Target, a DUF6922 domain-containing protein from the Parcubacteria group: MKRKTMVSKKQLPEIFRPFLWWAKWGDLDVEVDKEDIIVSAVNEGSLSHWRWLIGMYGKDTIRKVLENRLASEFHPESRSLAKAIFSLSGFRHARESIH

Starting design, a 71-residue minibinder: SEEKLKELREYYEEKLEEFEDELKEAKKKGDEKEIEKVENQIKILKAMFIFLARKDNIDEEDIEEFKEFIN

The two are predicted to dock like this:
């Protein structure tokens, strides 16, 4: 059961809805779904979404989430900007990516 | 749009020149902390410009957010 769902409805702005089609909008929770929200917004969102993420989660949390994701999950431009803004050491890569 | 892309590029070029001048001054002073700071600002500026310039449609909000991030 998601606690505080009623309290947190205003925390995820409607501008996120178009690219979070994979979820039931009313069930999204900014703490429970944090990783999915971050990955989706970094890859599909605009700078407004990035600013909201930074305000909500902080740069350190976002950095840790992204560093554990595969580089191939993101558009090249999203990777480059994320590396610069969040000071990533890098994304992960598939073991076969050595080729 | 083309008009918004031109506006974005003009701001980018102006800001890049400003940061490059700041970097020259920092290097003349041997201020290693300022050098690192300005180099990071240039990295963000370039990455963000490319991120926005690849969009199909750049709007006024994109430009406003670009300026807010860079300031």
């Amino acid at each position: 059961m998601k606690r505080k769902t009623m309290v947190s409805k205003k925390q995820l702005p409607e501008i996120f809805r178009p690219f979070l089609w994979w979820a039931k909008w009313g069930d999204l929770d900014v703490e429970v779904d944090k990783e999915d929200i971050i990955v989706s917004a970094v890859n599909e969102g605009s700078l407004s979404h990035w600013r909201w993420l930074i305000g909500m989660y902080g740069k350190d949390t976002i950095r840790k989430v992204l560093e554990n994701r595969l580089a191939s999950e993101f558009h090249p431009e999203s990777r480059s900007l994320a590396k610069a803004i969040f000071s990533l050491s890098g994304f992960r890569h598939a073991r076969e990516s050595i080729h | 749009s083309e008009e918004k892309l031109k506006e974005l590029r003009e701001y980018y070029e102006e800001k890049l020149e400003e940061f490059e001048d700041e970097l020259k001054e920092a290097k003349k002073k041997g201020d290693e902390k300022e050098i690192e700071k300005v180099e990071n600002q240039i990295k963000i500026l370039k990455a963000m410009f490319i991120f926005l310039a690849r969009k199909d449609n750049i709007d006024e909000e994109d430009i406003e957010e670009f300026k807010e991030f860079i300031n």

The site is mostly helical. Target residues L47, W50, I54, L81, A84 and I85 form a hydrophobic patch, bordered by the polar S48, S78 and S80 and the charged R51 and E77. The starting binder meets this surface with helices 2 and 3. All structures and binding effects are computed rather than measured, and may be mistaken. Each variant is built on, and compared with, the best design so far, called the working design.

## Variant 1

The replacements are M to L at position 48 and E to K at position 65. In helix 2, M48 rests against target L47 and L81. In helix 3, E65 contacts target L47 and S48 and forms a salt bridge with R51. Swapping in the pair is predicted to leave a far weaker binder, and the starting design stays. No reliable bound arrangement emerges. A lysine facing target R51 probably turns attraction into repulsion, though the branched leucine may also fit poorly.

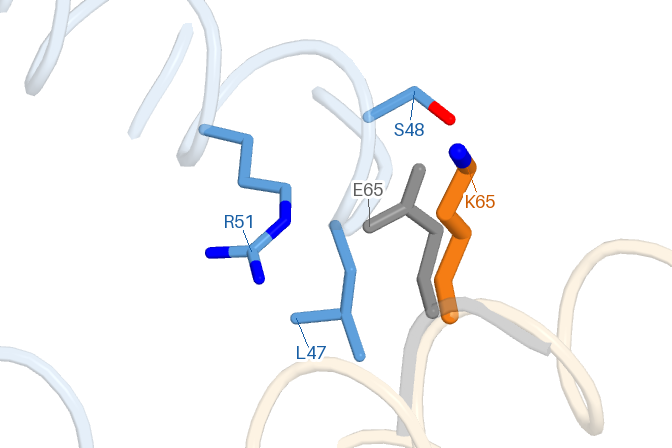
E to K at position 65, with the old side chain gray, the new one orange, and target L47, S48 and R51 blue. These views use one predicted model apiece and draw its polar contacts as dashes; the text follows the consensus of the predictions, so the two can differ.

## Variant 2

This variant combines A to I at position 47 with D to L at position 62. Binder A47 sits against target S80 and L81, while D62 grazes target S46 and L47. The computed call is strongly unfavorable, and neither change is kept. The binder cannot be placed with confidence. Isoleucine may crowd a close approach between helices, and leucine removes a charge from the interface rim.

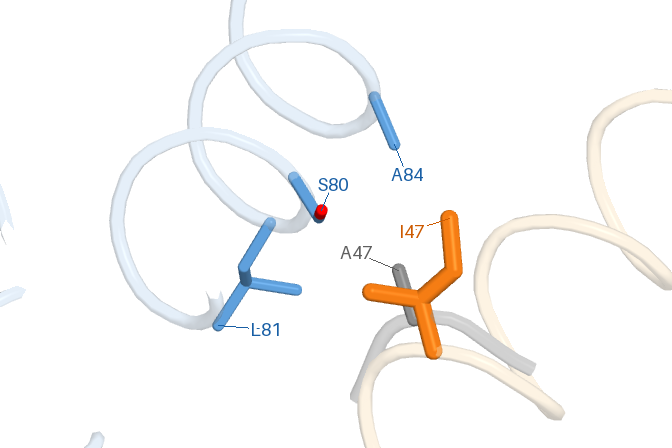
A to I at position 47, beside target S80, L81 and A84.

## Variant 3

Helix 3 receives E to A at position 68 and F to V at position 69. E68 only brushes target R51, whereas F69 lies against target L47, W50, R51, I54 and I85. In simulations, the variant binds far less favorably than the working design and is dropped. Its placement on the target is uncertain. Valine is probably too short to span the surface that the phenyl ring covers.

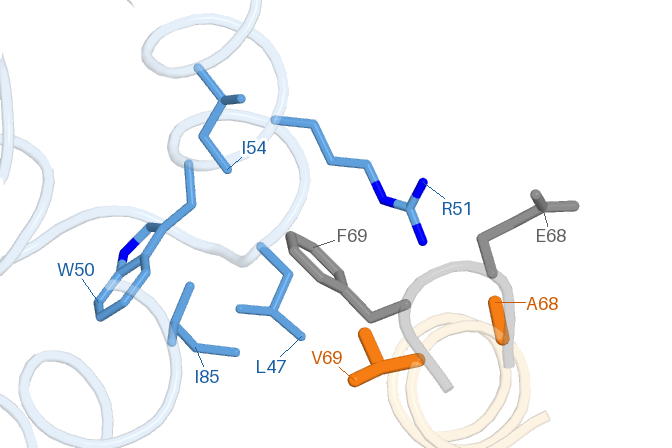
F to V at position 69 and E to A at position 68, with target L47, W50, R51, I54 and I85.

## Variant 4

Helix 2 receives K to E at position 43 and I to V at position 50. The old residues lightly touch target A84 and E77, respectively. Binding is expected to be stronger, and this becomes the working design. E43 now packs against target A84, V50 remains marginal, and binder E65 loses its packing against target R51. The closer fit at A84 may help, but the two replacements are not tested separately.

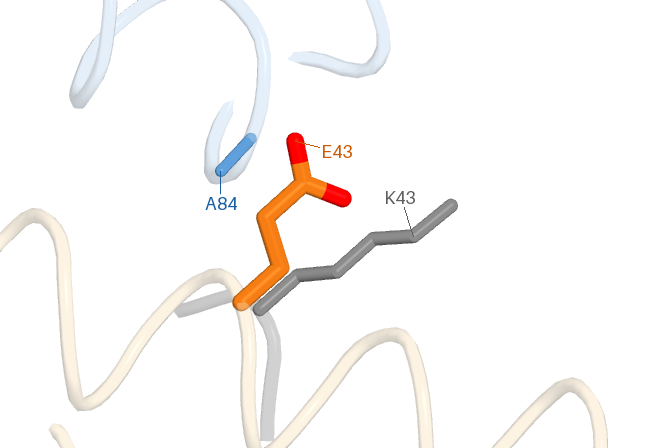
K to E at position 43, beside target A84.

## Variant 5

The replacements are L to M at position 52, which contacts target L47, and F to A at position 69, whose ring lies among target L47, W50 and their neighbors. The modelled complex weakens greatly, and the working design stands. No dependable binding mode is found. Alanine likely leaves hydrophobic surface uncovered, and the methionine's share in the loss is unknown.

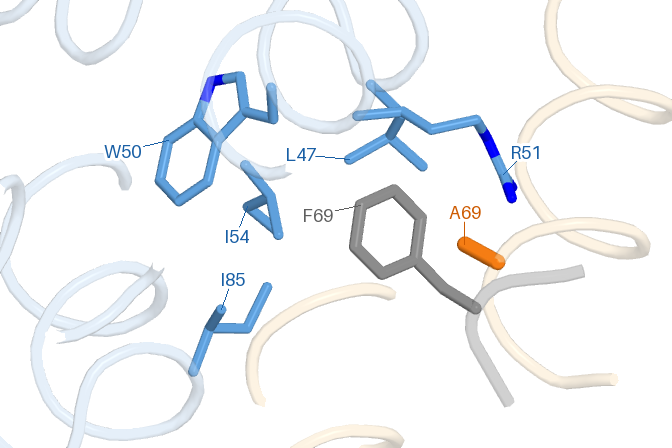
F to A at position 69, with target L47, W50, R51, I54 and I85.

## Variant 6

K to L at position 4, in helix 1, accompanies E to K at position 64, in helix 3. Neither old residue has a steady target contact. Binding is expected to increase, and both replacements are carried forward. The new residues also stay off the target, although binder E65 regains its packing against target R51. An indirect effect on the helical bundle is possible, but the contacts do not establish a cause.

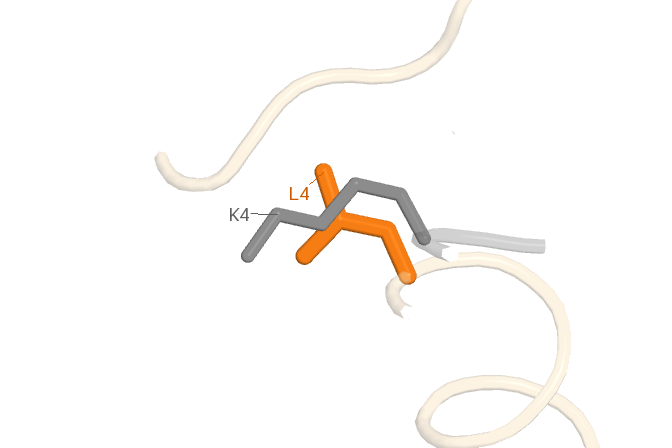
K to L at position 4, with no target residue close enough to draw.

## Variant 7

This variant carries F to R at position 51 and E to D at position 65. F51, in helix 2, nestles among target L47, W50, E77, S78 and L81, and E65 pairs with target R51. The swaps are predicted to leave a much weaker binder and are discarded. The complex has no well-defined geometry. Burying arginine's charge is probably costly, and the shorter aspartate may struggle to reach R51.

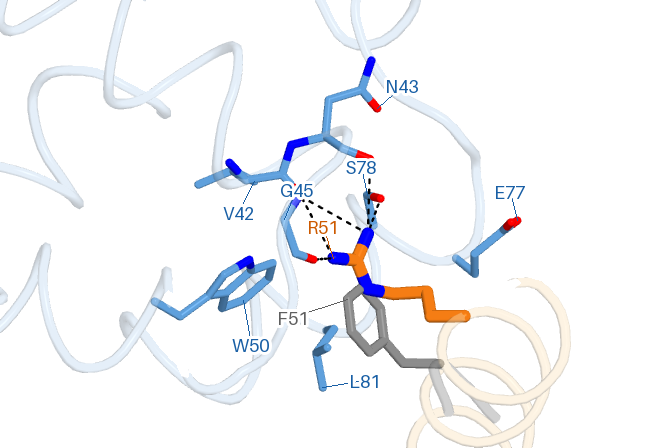
F to R at position 51, with target V42, N43, G45, W50, E77, S78 and L81.

## Variant 8

A to I at position 47 is now paired with R to K at position 54. A47 contacts target S80 and L81, and R54 forms a salt bridge with target E77. The predicted effect is unfavorable, so the working design stays. Both new residues keep those contacts, but binder E43 and I44 lose target A84, and I44 also loses I85. Binder K55 gains a hydrogen bond to the target G45 backbone, and binder D62 gains one to target S46. This shift suggests that the bulkier isoleucine levers part of helix 2 away.

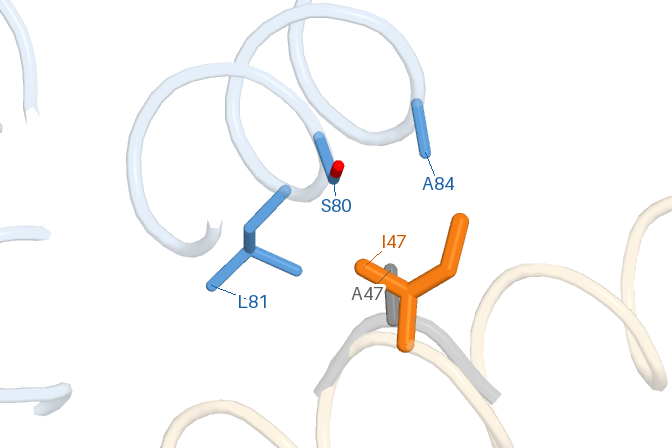
A to I at position 47, with target S80, L81 and A84.

## Variant 9

The replacements are I to V at position 35, which has no steady target contact, and F to W at position 69, on the hydrophobic patch. In simulations, the variant binds about as favorably as the working design, which is retained. W69 reaches the same target residues as F69, while binder I44 loses target I85. The indole appears to supply a comparable broad, flat face.

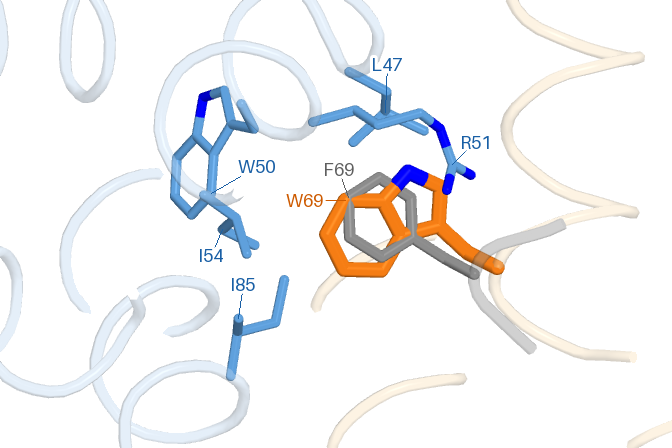
F to W at position 69, with target L47, W50, R51, I54 and I85.

## Variant 10

R to M at position 54 alters the salt-bridge partner of target E77, and F to V at position 69 alters the residue beside target W50 and I54. Binding is expected to be far weaker, and the pair is set aside. M54 still touches E77 without the charge pairing, and V69 makes no steady contact. Binder I44 loses target I85, while binder K55 gains a hydrogen bond to the target G45 backbone. The missing ring is a likely cause, as in variant 3.

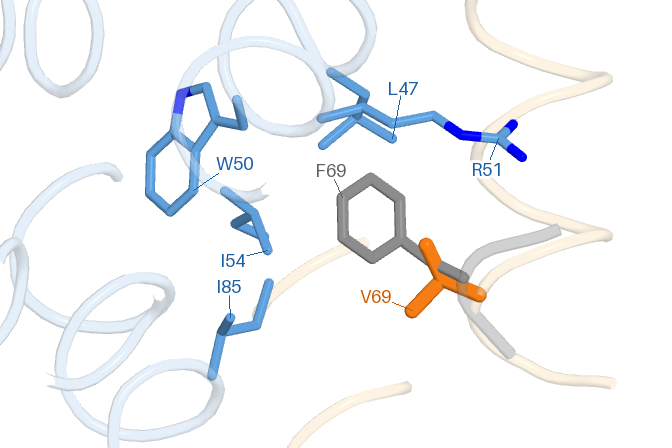
F to V at position 69, with target L47, W50, R51, I54 and I85.

## Variant 11

This variant combines F to H at position 51, next to target W50 and L81, with E to Q at position 65, opposite target R51. Owing to these changes, the computed complex weakens sharply, and neither is kept. The binder has no trustworthy placement. Histidine may be too polar for this patch, and neutral glutamine cannot form a salt bridge.

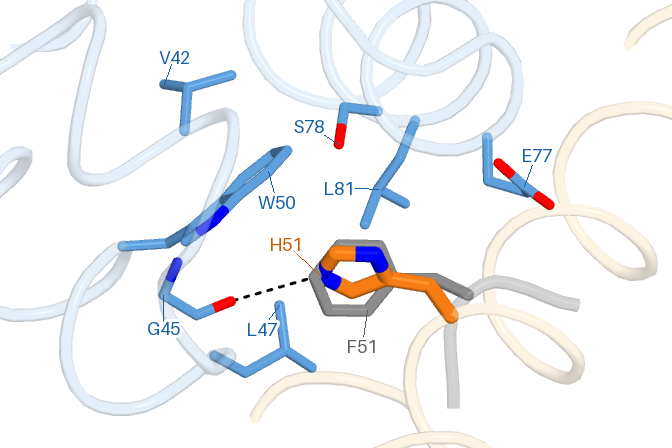
F to H at position 51, with target V42, G45, L47, W50, E77, S78 and L81.

## Variant 12

The replacements are F to L at position 51 and K to Y at position 55. F51 reaches from target L47 across to L81, while K55, in a loop, skims target S46. Binding is expected to fall steeply, and the working design is unchanged. New contacts cannot be assigned reliably. Hydrophobicity without a ring may be insufficient at position 51, though the tyrosine could also interfere.

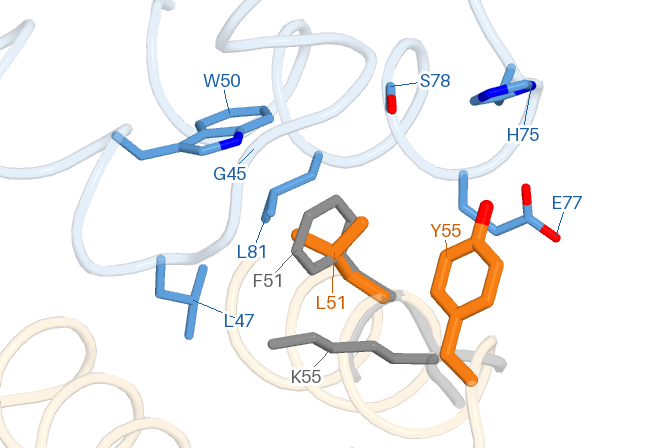
F to L at position 51 and K to Y at position 55, overlaid on the earlier design's pose with target G45, L47, W50, H75, E77, S78 and L81.

## Variant 13

E to M at position 43 accompanies F to Y at position 69. E43 leans on target A84, and F69 on the patch around target I54 and I85. The exchange is predicted to leave a far weaker binder and is not adopted. No convincing complex results. Since tryptophan is tolerated at position 69, size alone is an unlikely cause. Burial of the tyrosine hydroxyl or loss of E43 could be responsible.

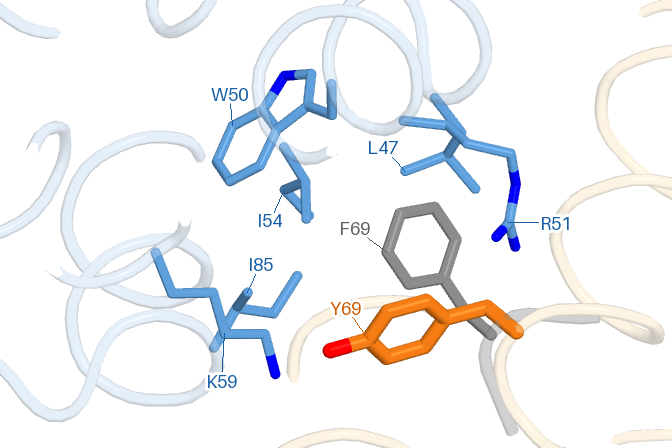
F to Y at position 69, overlaid on the earlier design's pose with target L47, W50, R51, I54, K59 and I85.

## Variant 14

The replacements are E to D at position 43, which contacts target A84, and E to G at position 61, which in the working design just reaches target S48. The computed call is unfavorable, and both glutamates stay. D43 only brushes A84, and G61 has no steady contact. The shorter side chains probably loosen the interface edges, and glycine may destabilize helix 3.

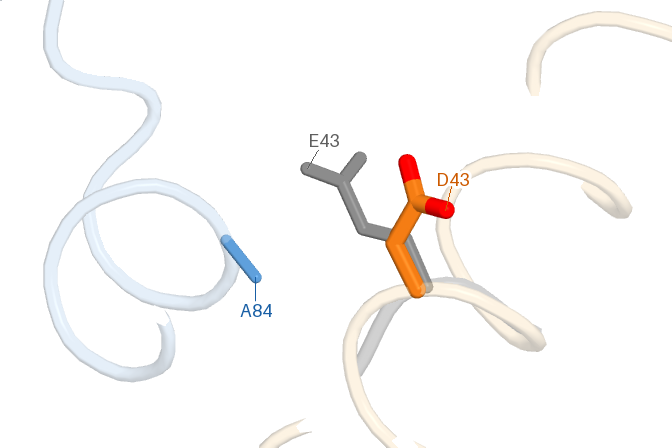
E to D at position 43, beside target A84.

## Variant 15

This variant carries M to W at position 48 and F to M at position 69. Both old residues touch target L47, with M48 extending to target L81 and F69 toward target I85. In simulations, it binds much less favorably and is dropped. Its orientation on the target is unresolved. Tryptophan may overfill the space at position 48, while flexible methionine lacks the flat face of F69.

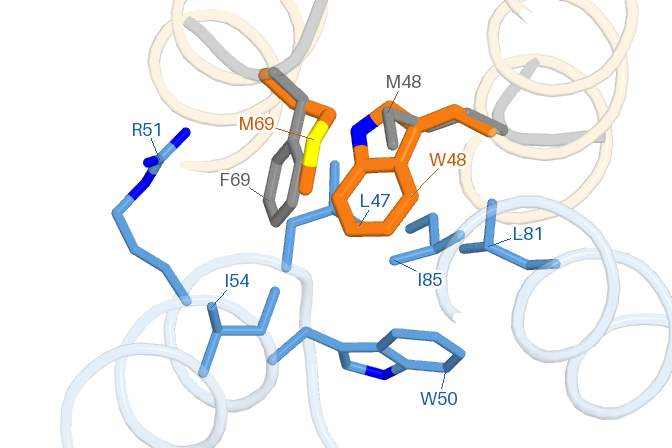
F to M at position 69 and M to W at position 48, overlaid on the earlier design's pose with target L47, W50, R51, I54, L81 and I85.

## Variant 16

Helix 3 receives E to S at position 61, which grazes target S48, and F to E at position 69, which covers the patch beside target R51. Binding is expected to be far weaker, and the working design stands. S61 makes no steady contact, and E69 trades the ring's packing for a salt bridge with R51. Binder V50 gains packing against target E77, and binder R54 and D62 gain hydrogen bonds to the target's N43 backbone and S46, respectively. These additions apparently cannot repay the lost hydrophobic burial.

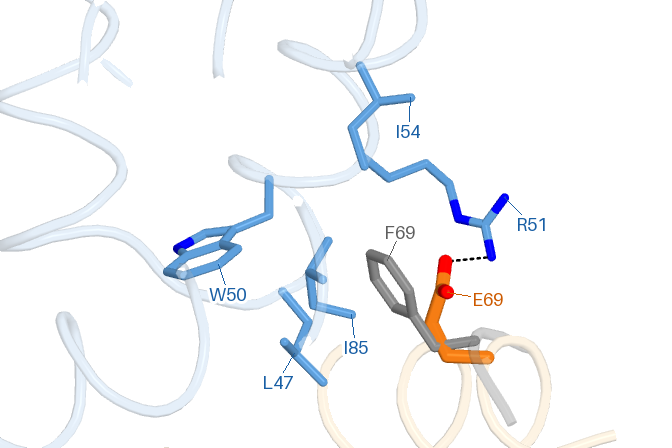
F to E at position 69, with target L47, W50, R51, I54 and I85.

## Variant 17

The replacements are E to Y at position 43, against target A84, and F to M at position 51, against target W50, L81 and their neighbors. The modelled complex weakens greatly, and neither is retained. No clear binding mode remains. Methionine probably fills the space less well than a rigid ring, and tyrosine may crowd A84.

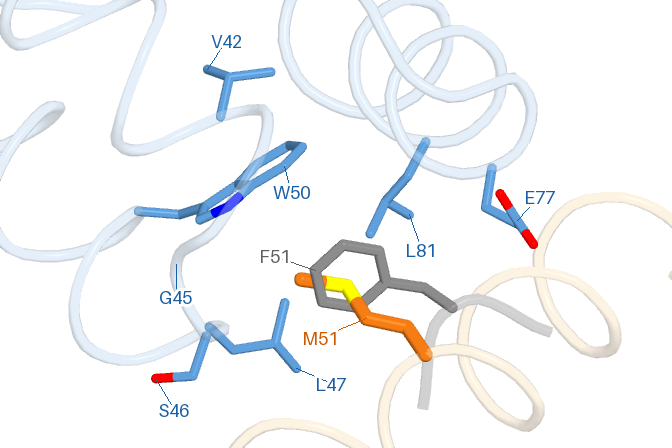
F to M at position 51, with target V42, G45, S46, L47, W50, E77 and L81.

## Variant 18

Helix 2 receives E to K at position 36 and A to L at position 53, neither of which steadily contacts the target. Binding is expected to increase, and this becomes the working design. K36 and L53 likewise make no lasting contact, and binder R54 loses its salt bridge with target E77. The contacts do not explain the gain, which might arise from internal packing or overall charge.

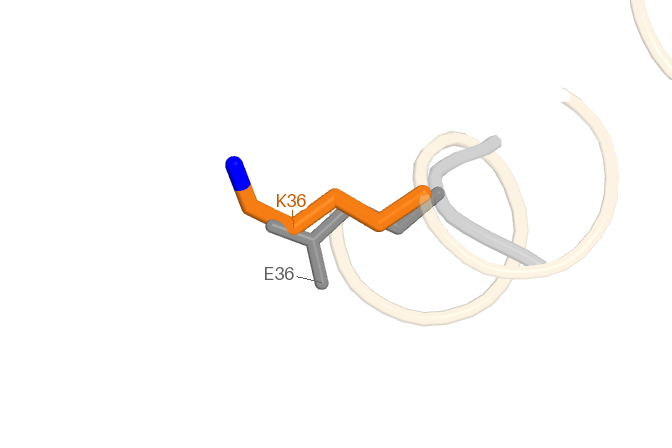
E to K at position 36, with no target residue close enough to draw.

## Variant 19

This variant combines I to M at position 44, which touches target A84 and I85, with F to N at position 69, which spans target L47 to I85. The swaps are predicted to leave a much weaker binder and are discarded. The bound geometry is uncertain. Small, polar asparagine probably suits the hydrophobic patch poorly, and methionine may add to the loss.

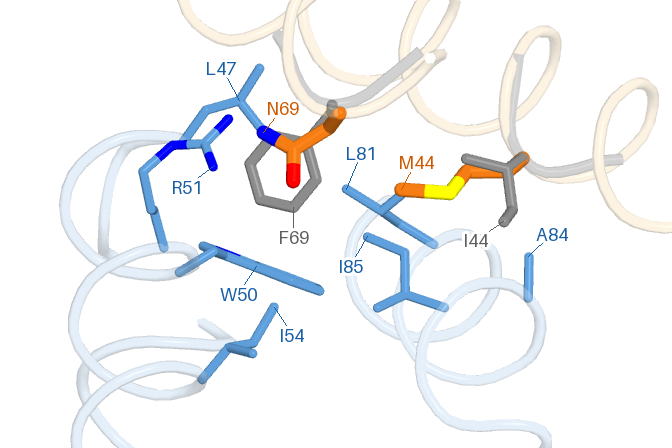
F to N at position 69 and I to M at position 44, overlaid on the earlier design's pose with target L47, W50, R51, I54, L81, A84 and I85.

## The resulting design

The overall best design is variant 18: SEELLKELREYYEEKLEEFEDELKEAKKKGDEKEIKKVENQIEILKAMFVFLLRKDNIDEEDIKEFKEFIN

It carries E43 and V50 from variant 4, L4 and K64 from variant 6, and its own K36 and L53. It is predicted to bind far better than the starting design, with a confidently modelled interface. The original hydrophobic contacts persist. In addition, binder N40 hydrogen-bonds to the backbone of target A84, binder E43 and I44 rest against target A84 and I85, respectively, and binder E68 forms a salt bridge with target R51.

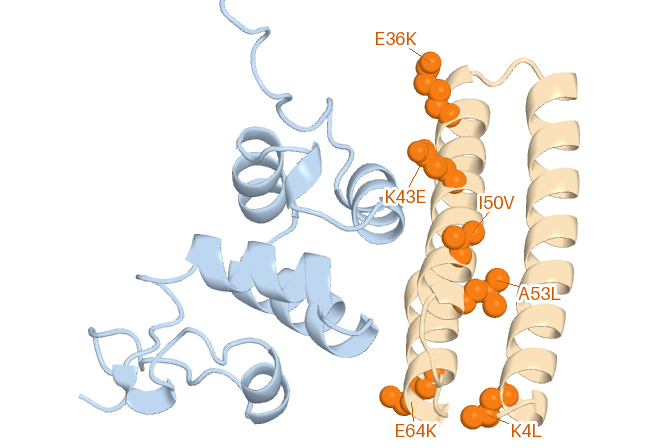
The whole final complex, with the target pale blue, the binder pale orange, and side chains that differ from the start as orange spheres.

## What the target wants

The predictions favor aromatic anchors at binder positions 51 and 69: phenylalanine at 51, and phenylalanine or tryptophan at 69. Around them, they favor a small alanine at 47 and medium-sized hydrophobic residues at 44, 48 and 52, covering target L47, L81, A84 and I85.

At the rim, the favored design places glutamates at 65 and 68 against target R51, at 61 against target S48, and at 43 against target A84. Binder R54 lies against target E77, although their salt bridge appears dispensable. The predicted gains come from peripheral or noncontacting positions, with the core left intact.

Because replacements come in pairs, individual effects remain inferences. Within that limit, the predictions argue against small, aliphatic or polar residues at either anchor, including histidine at 51 and tyrosine at 69. They also disfavor added bulk at 47 or 48, and shortening, neutralizing or reversing the charge of the glutamate at 65.